# Shaping a minibinder for a bacterial deaminase-reductase domain

The target, a bacterial bifunctional deaminase-reductase C-terminal domain-containing protein: MAKLINIDIVSLDGRVNDENGKFGWAEPIEEVHRFMNDLDREIGTHLYGRRLYEVMSFWETAHEDPAAPDYVLDYSEIWRSSDKIVYSSTLTEPRTARTRIEPTFDPEAVRALKESSTRDLAIGGATLAGEAYRAGLIDEVGLLICPVIVGGGTRALQGGVRRDLTLIDQRTFSKGTIFARYRVDG

The starting design, a 70-residue minibinder: MDEREEREERREERERIRKEIRDLYRKLFGIPNILYNDDDDDDDEDSAPYKLFKKLKRELKKLRKELKKL

Here is the predicted structure of the unmutated complex.
Amino acid sequence: MAKLINIDIVSLDGRVNDENGKFGWAEPIEEVHRFMNDLDREIGTHLYGRRLYEVMSFWETAHEDPAAPDYVLDYSEIWRSSDKIVYSSTLTEPRTARTRIEPTFDPEAVRALKESSTRDLAIGGATLAGEAYRAGLIDEVGLLICPVIVGGGTRALQGGVRRDLTLIDQRTFSKGTIFARYRVDG
Amino acid sequence: MDEREEREERREERERIRKEIRDLYRKLFGIPNILYNDDDDDDDEDSAPYKLFKKLKRELKKLRKELKKL
């Protein structure tokens, strides 16, 4: 059974931005970008809400930019090679290759997808990830923890659920960012 | 100014623009993470993170044009 994985970049106090909406401290440095490429290389299918999909479709053509750094070209190829499922009742047709649209997020359909998939799945977007957490669909959670306390702003994990975790992977980066990855035990 | 100085100035300008392009790609790569609380609502105008995304794409296009002339 394939795993459904959720990974966020956060401050030490668990935020995706500060109280003024700023997020510059979370922008991945090259070392972190390359690591995130390696994480996504293992993903066969991405689950998105509409707005996240619209932003992610930038990567469909980024490989065409001769000025792009090598790790950007690498990410574009990784993303283009994956399947995408977009959960939206308002988007009428896909805008990128290997993409299908589902009108609703159905937990039983996602459970069946995990059973039939040979590669792991990634889920992004706060609303969609929250639905998956509440339905007990998330198998692994990863955090790239930046060395900053922002003291406000939007919480990365706001699902209203309690889950026990087991540490399964960790790594440190040269500027003090820590990656921690956990199996969700229930 | 002699040819050596002109070539060096062009090289420095290319390096400056390439650094700015790398910075823009770094910012663009970070945008998905901050779409927290954005959803499927088509009735609304673009969110602040989505507006920033569009702005950064325009800036990238401008810098690519500048680099091409060198």

The binder has two helices joined by an acidic loop. They cover a hydrophobic stretch of the target that includes Phe23, Val55, Met56, Phe58 and Trp59, bordered by the charged Glu27, Arg51 and Asp65. All structures and binding outcomes here are a computer model's predictions, not measurements.

Each design is built from, and compared with, the best one so far, called the parent. Changes carry forward only when a design becomes the new parent.

## The helix faces

Binder Arg26 forms a salt bridge with target Glu27 and touches Pro28. Binder Phe53 and Leu60 rest on target Phe58, with Phe53 also reaching Val55. Is combining Arg26Glu, Phe53Asn and Leu60Trp a good idea or a bad one for binding?

Result: A bad idea; predicted binding drops sharply. The model finds no reliable placement for the binder. Charge repulsion, lost aromatic packing and crowding are all plausible, but cannot be separated.

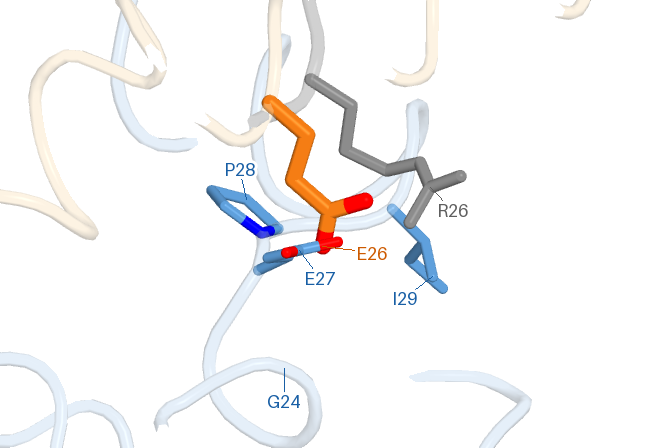
Arg26Glu, overlaid on the parent's pose near target Glu27 and Pro28, with the old side chain gray, the new one orange and target residues blue. The close-ups each come from a single predicted structure, whose polar contacts are dashed; some don't hold up in repeat predictions, and the text doesn't count them.

Is Arg26Leu alone, which gives up that salt bridge to target Glu27, a gain-of-affinity change?

Result: Yes, predicted affinity improves, and this design becomes the parent. Leu26 lies against target Glu27, His33 and Tyr71. Nonpolar contact with the two rings is probably worth more than a salt bridge that competes with water.

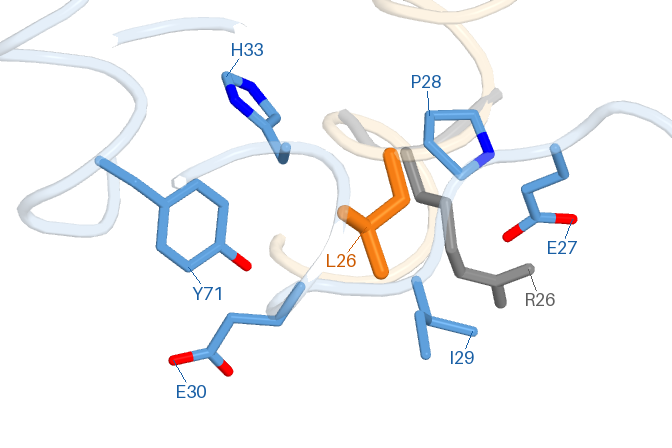
Arg26Leu beside target Glu27, His33 and Tyr71.

Binder Tyr25 hydrogen-bonds to target Asp65 amid Phe58, Ala68, Pro69 and Val72. Binder Leu35 touches target Leu52 and Val55, and Leu60 touches target Phe58. What is your verdict on Tyr25Phe, Leu35Asp and Leu60Ile together: help, hindrance or neither?

Result: A large hindrance to predicted binding. No trustworthy bound arrangement emerges. Removing the tyrosine hydroxyl or placing a charge against nonpolar residues could each contribute.

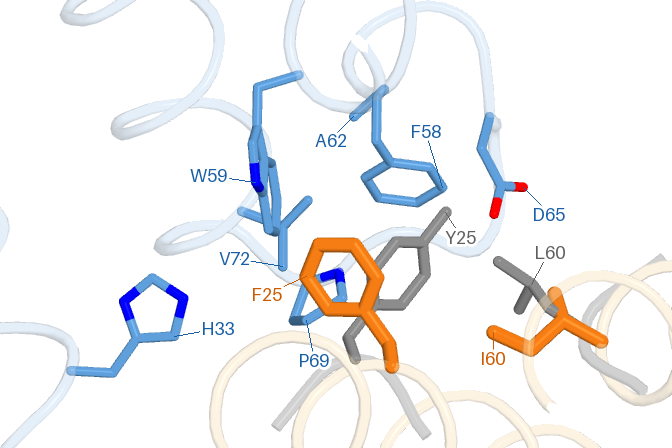
Tyr25Phe and Leu60Ile, overlaid on the parent's pose near target Phe58, Asp65 and Pro69.

## The end of the first helix and the loop

Binder Tyr36 leans on target Asn17 and Thr154, Asn37 grazes target Arg51, and Lys51 has no lasting partner. Are Tyr36Gln, Asn37Gly and Lys51Gln expected to increase affinity?

Result: Yes, an increase is expected, and all three join Leu26 in the new parent. Gln36 hydrogen-bonds to target Asp8 and the backbone of Gly125. Gly37 brushes target Asn17 and Thr154, while Gln51 stays free. The new bonds are an attractive explanation, though glycine's flexibility may also help the helix end.

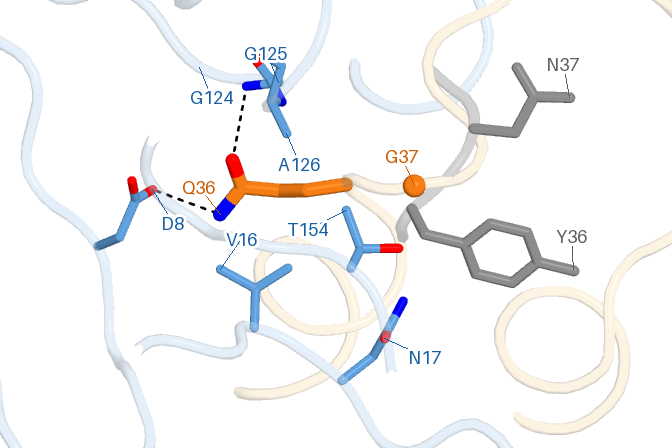
Tyr36Gln and Asn37Gly near target Asp8, Asn17, Gly125 and Thr154.

Binder Asp38, in the loop, makes no consistent contact with the target. Is Asp38Met expected to enhance or reduce affinity?

Result: It is expected to reduce it greatly. Met38 only skims target Val16, Asn17 and Ala126, while binder Ile31 loses target Val55 and Pro32 loses target Trp59. The first helix may shift, but the local contacts do not explain so large a drop.

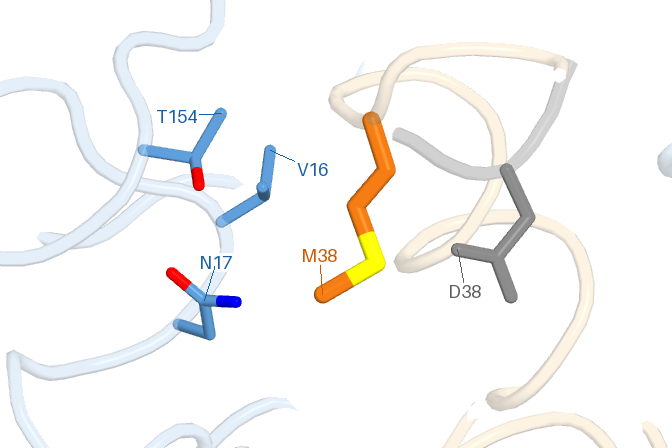
Asp38Met near target Val16, Asn17 and Thr154, with the parent overlaid on the new pose.

Binder Ile34 and Pro49 both touch target Phe23, and Leu35 now lies on target Arg51 and Val55. How do Ile34Leu, Leu35Gln and Pro49Leu affect recognition of the target?

Result: Predicted recognition suffers badly. Leu34 spreads over target Asn17, Phe23, Trp25 and Ala26, and Leu49 keeps Phe23, but Gln35 hardly reaches target Leu52. Binder Gln36 also loses its hydrogen bonds, suggesting that broader packing cannot make up for disturbing the helix end.

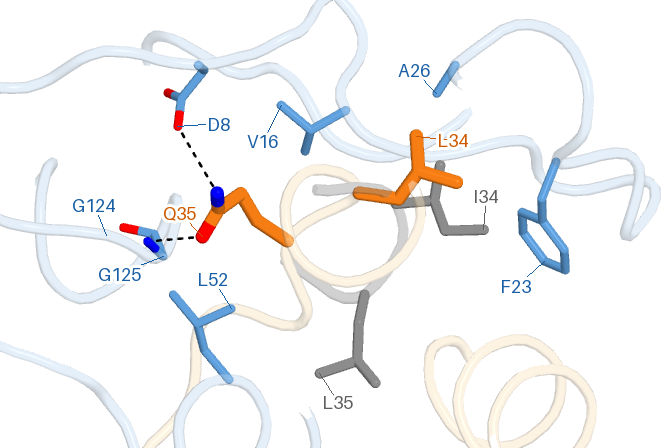
Ile34Leu and Leu35Gln near target Phe23, Ala26 and Leu52.

Binder Lys19 has no regular target contact, whereas Leu35 and Tyr50 share target Val55. Lys19Ala, Leu35Gln and Tyr50Phe: good idea or bad?

Result: Bad; modelled binding drops. Gln35 and Phe50 keep their predecessors' partners, although binder Pro32 parts from target Trp59. A polar amide may suit Val55 less well than leucine does, but this design does not isolate that change.

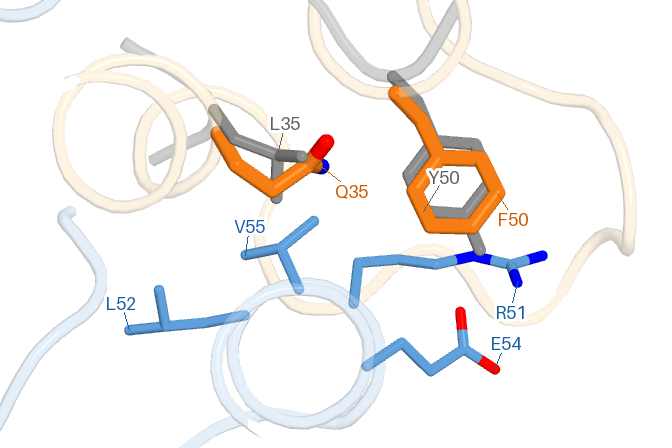
Leu35Gln and Tyr50Phe beside target Arg51, Glu54 and Val55.

## Along the first helix

Binder Phe29 nestles among target Pro28, His33, Met36, Trp59 and Tyr75. Pro32 meets target Val55, Met56 and Trp59, and the loop's Asp42 just reaches target Arg51. Do Phe29Leu, Pro32Lys and Asp42Asn bring a gain in affinity?

Result: No, they greatly reduce predicted affinity. Leu29 keeps the same neighbours and the Asn42 backbone bonds to target Arg51, but Lys32 retains only target Met56. A charge in this hydrophobic patch is a likely cost, and the smaller leucine may fill its pocket less well.

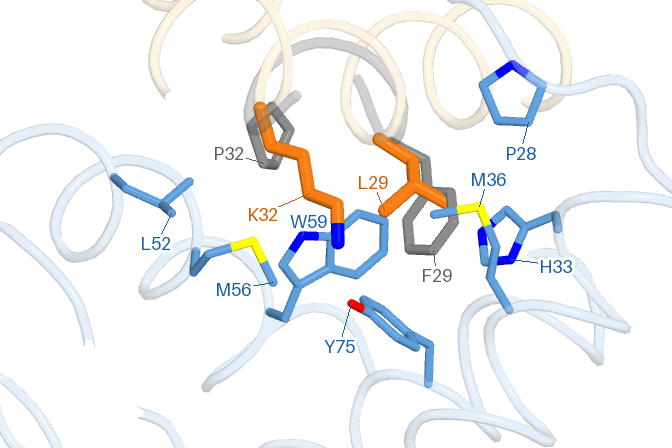
Phe29Leu and Pro32Lys among target His33, Met36, Met56, Trp59 and Tyr75.

Binder Arg22 rests against target Pro69. Would you call Arg22Gln a help, a hindrance or neither?

Result: Neither, really; predicted binding holds about steady, and the parent stays. Gln22 also rests on target Pro69, so this contact seems not to need a charge.

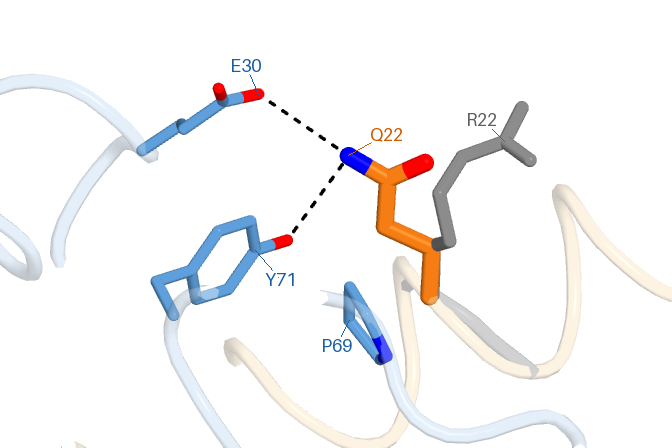
Arg22Gln near target Glu30, Pro69 and Tyr71.

Return to binder Pro32, whose ring sits against target Val55, Met56 and Trp59. Is Pro32Ser expected to increase affinity?

Result: No, a decrease is expected. Ser32 hydrogen-bonds to target Trp59 but gives up proline's packing, and binder Asn33 loses its bond to the backbone of target Ile9. Here the new bond apparently fails to repay those losses.

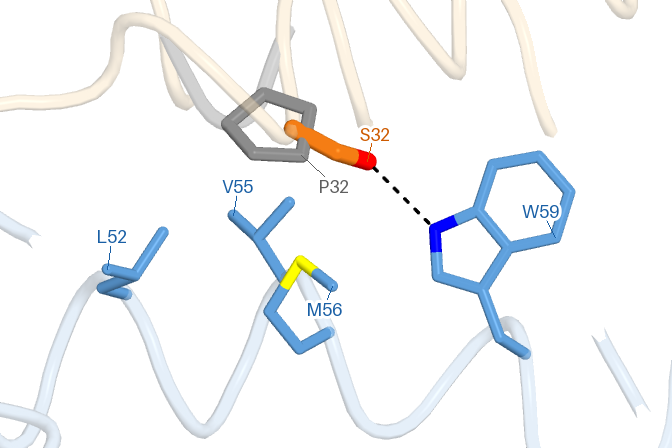
Pro32Ser beside target Val55, Met56 and Trp59.

The parent has Pro32 on that same patch, Asp38 without a partner and Pro49 on target Phe23. Is the combination of Pro32Ser, Asp38Met and Pro49Leu expected to enhance or reduce affinity?

Result: It is expected to do neither, and the parent is kept. Ser32 again bonds to target Trp59, and Leu49 touches target Phe23. Met38 now settles on target Asn17 and makes a backbone-to-backbone hydrogen bond with target Ala126, which may compensate. Two of these changes hurt on their own, so the predicted effects do not simply add.

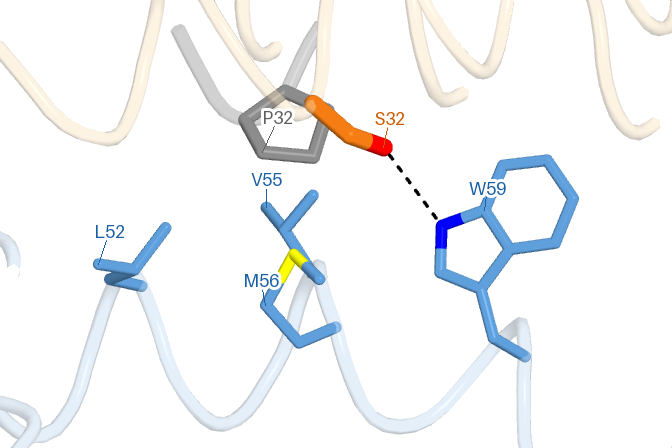
Pro32Ser in the combined design, near target Leu52, Val55, Met56 and Trp59.

## The second helix and its neighbours

Binder Ile21 touches target Ala67, Tyr50 touches target Val55, and Phe53 spans target Val55 and Phe58. What happens to recognition with Ile21Val, Tyr50Phe and Phe53Tyr?

Result: Predicted recognition looks essentially the same, and the parent stays. Each new residue keeps the old partners. At binder positions 50 and 53, the ring probably matters more than the presence of a hydroxyl.

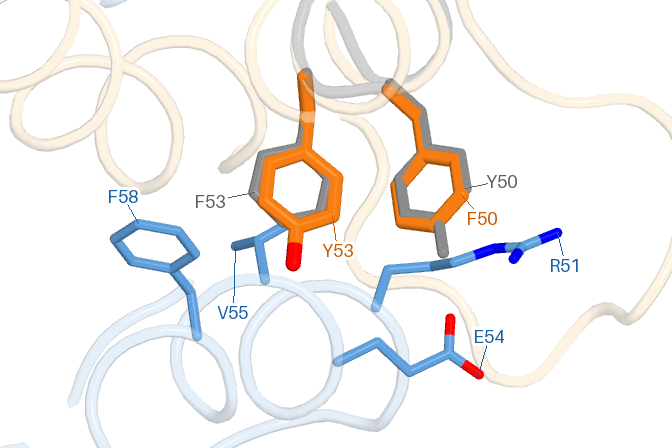
Tyr50Phe and Phe53Tyr near target Val55 and Phe58.

Binder Asp23 lightly brushes target Glu27, while Ala48 and Pro49 sit on target Phe23. Are Asp23Ser, Ala48Leu and Pro49Tyr a good idea or a bad one?

Result: A bad one; computed binding falls. Leu48 moves to target Gly21, and Tyr49 keeps Phe23 while hydrogen-bonding to target Asn17 and the Gly21 backbone. Meanwhile, binder Ile31, Pro32 and Gln36 lose their links to target Val55, Trp59 and Asp8, respectively. The added bulk may nudge the first helix out of position.

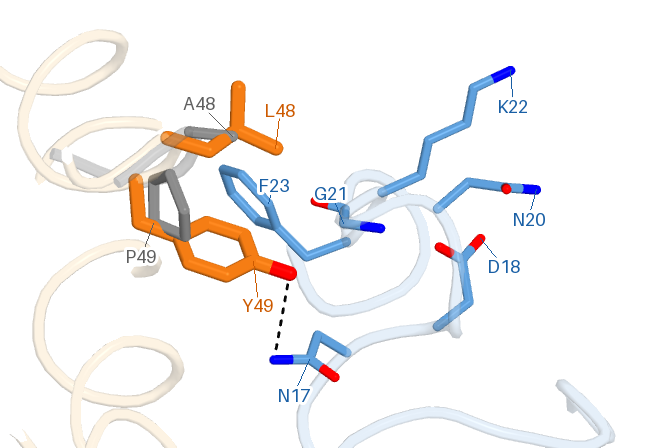
Pro49Tyr and Ala48Leu near target Asn17, Gly21 and Phe23.

Binder Arg64 forms a salt bridge with target Asp65, while Pro32 and Phe53 between them cover target Val55, Met56, Phe58 and Trp59. Do Pro32Lys, Phe53Ile and Arg64Met yield a gain in affinity?

Result: No, predicted affinity falls steeply. Lys32 again holds only target Met56, Ile53 loses target Phe58, and Met64 touches target Asp65 without a charge to pair with it. Any of these losses could contribute.

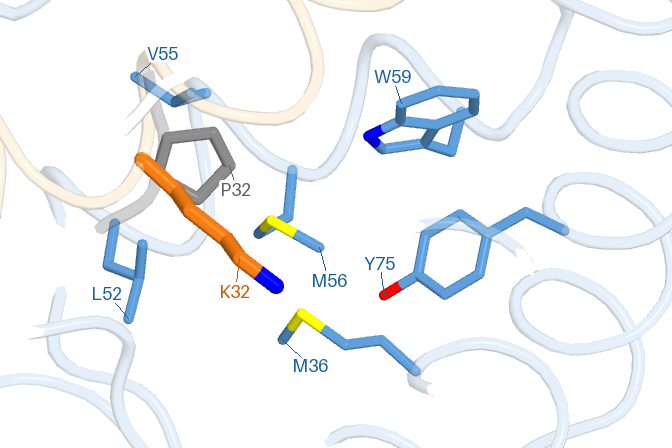
Pro32Lys among target Val55, Met56 and Trp59.

Binder Leu35, lying on target Arg51 and Val55, has so far changed only alongside other residues. What is your verdict on Leu35Gln alone: help, hindrance or neither?

Result: A hindrance to predicted binding. Gln35 keeps both partners, but binder Pro32 loses target Trp59. Leucine's nonpolar surface probably fits better here, consistent with the losses in every design carrying glutamine or aspartate at this position.

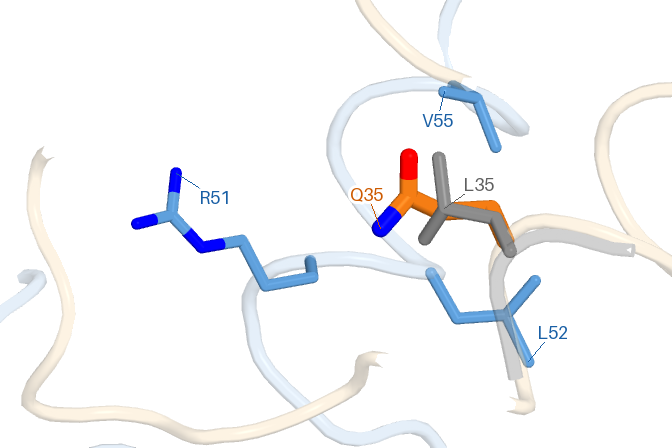
Leu35Gln beside target Arg51, Leu52 and Val55.

Binder Leu26 touches target Glu27, His33 and Tyr71. The loop's Asp41 hydrogen-bonds to target Ser88, Ser89 and Thr90, and Tyr50 rests on target Val55. Should Leu26Arg, Asp41Ser and Tyr50Trp be expected to increase affinity?

Result: No, a large decrease is expected. Arg26 regains its salt bridge to target Glu27 but leaves the two rings, Ser41 only grazes target Arg50, and Trp50 contacts target Glu54 and Val55. Undoing the earlier gain at position 26 probably hurts, and losing the aspartate's hydrogen bonds may add to the cost.

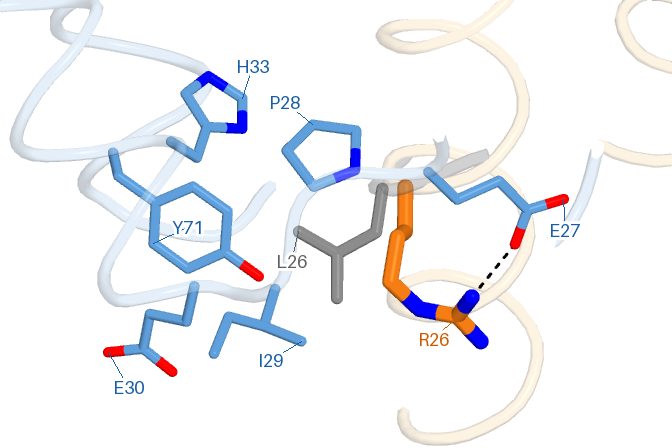
Leu26Arg near target Glu27, Pro28, His33 and Tyr71.

Along the binder's second helix, Pro49 meets target Phe23, Phe53 meets target Val55 and Phe58, and Lys57 also meets Phe58. Are Pro49Ser, Phe53Ile and Lys57Gln expected to enhance or reduce affinity?

Result: They are expected to reduce it greatly. Ile53 and Gln57 keep their partners, but Ser49 only skims target Val55, and both it and binder Ala48 leave target Phe23. Uncovering that ring may matter, as may replacing a flat aromatic side chain with branched isoleucine.

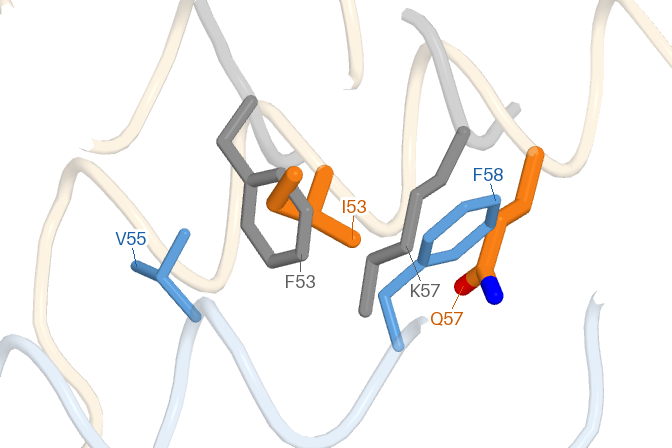
Phe53Ile and Lys57Gln beside target Val55 and Phe58.

## The whole interface

The best design overall carries Arg26Leu, Tyr36Gln, Asn37Gly and Lys51Gln. It is predicted to bind better than the starting design, and its interface is modelled with confidence.

Its sequence: MDEREEREERREERERIRKEIRDLYLKLFGIPNILQGDDDDDDDEDSAPYQLFKKLKRELKKLRKELKKL

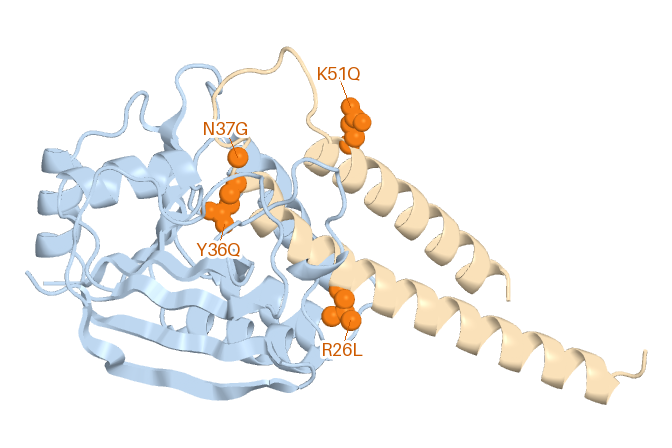
The final complex, with the target pale blue, the binder pale orange and side chains that differ from the start shown as orange spheres.

The predictions favor a nonpolar face on the binder's first helix: Leu26 against target His33 and Tyr71, Pro32 against target Val55, Met56 and Trp59, and Leu35 against target Arg51 and Val55. Single changes support each of these choices. Evidence for keeping Phe29 in its pocket, an aromatic residue at position 53 on target Phe58, and compact Ala48 and Pro49 on target Phe23 is less direct, coming only from combined changes.

Around that core, they favor polar side chains with specific partners, notably Gln36 with target Asp8 and Gly125, and Asp41 with target Ser88 through Thr90, though neither is tested alone. The binder tolerates glutamine at position 22 and a set of conservative swaps at 21, 50 and 53.

They disfavor arginine at binder position 26, lysine at 32, polar residues at 35, and serine at 32 or methionine at 38 as lone changes. Be wary, too, of distant changes that pull binder Pro32 away from target Trp59, a loss that recurs among the designs predicted to bind less well.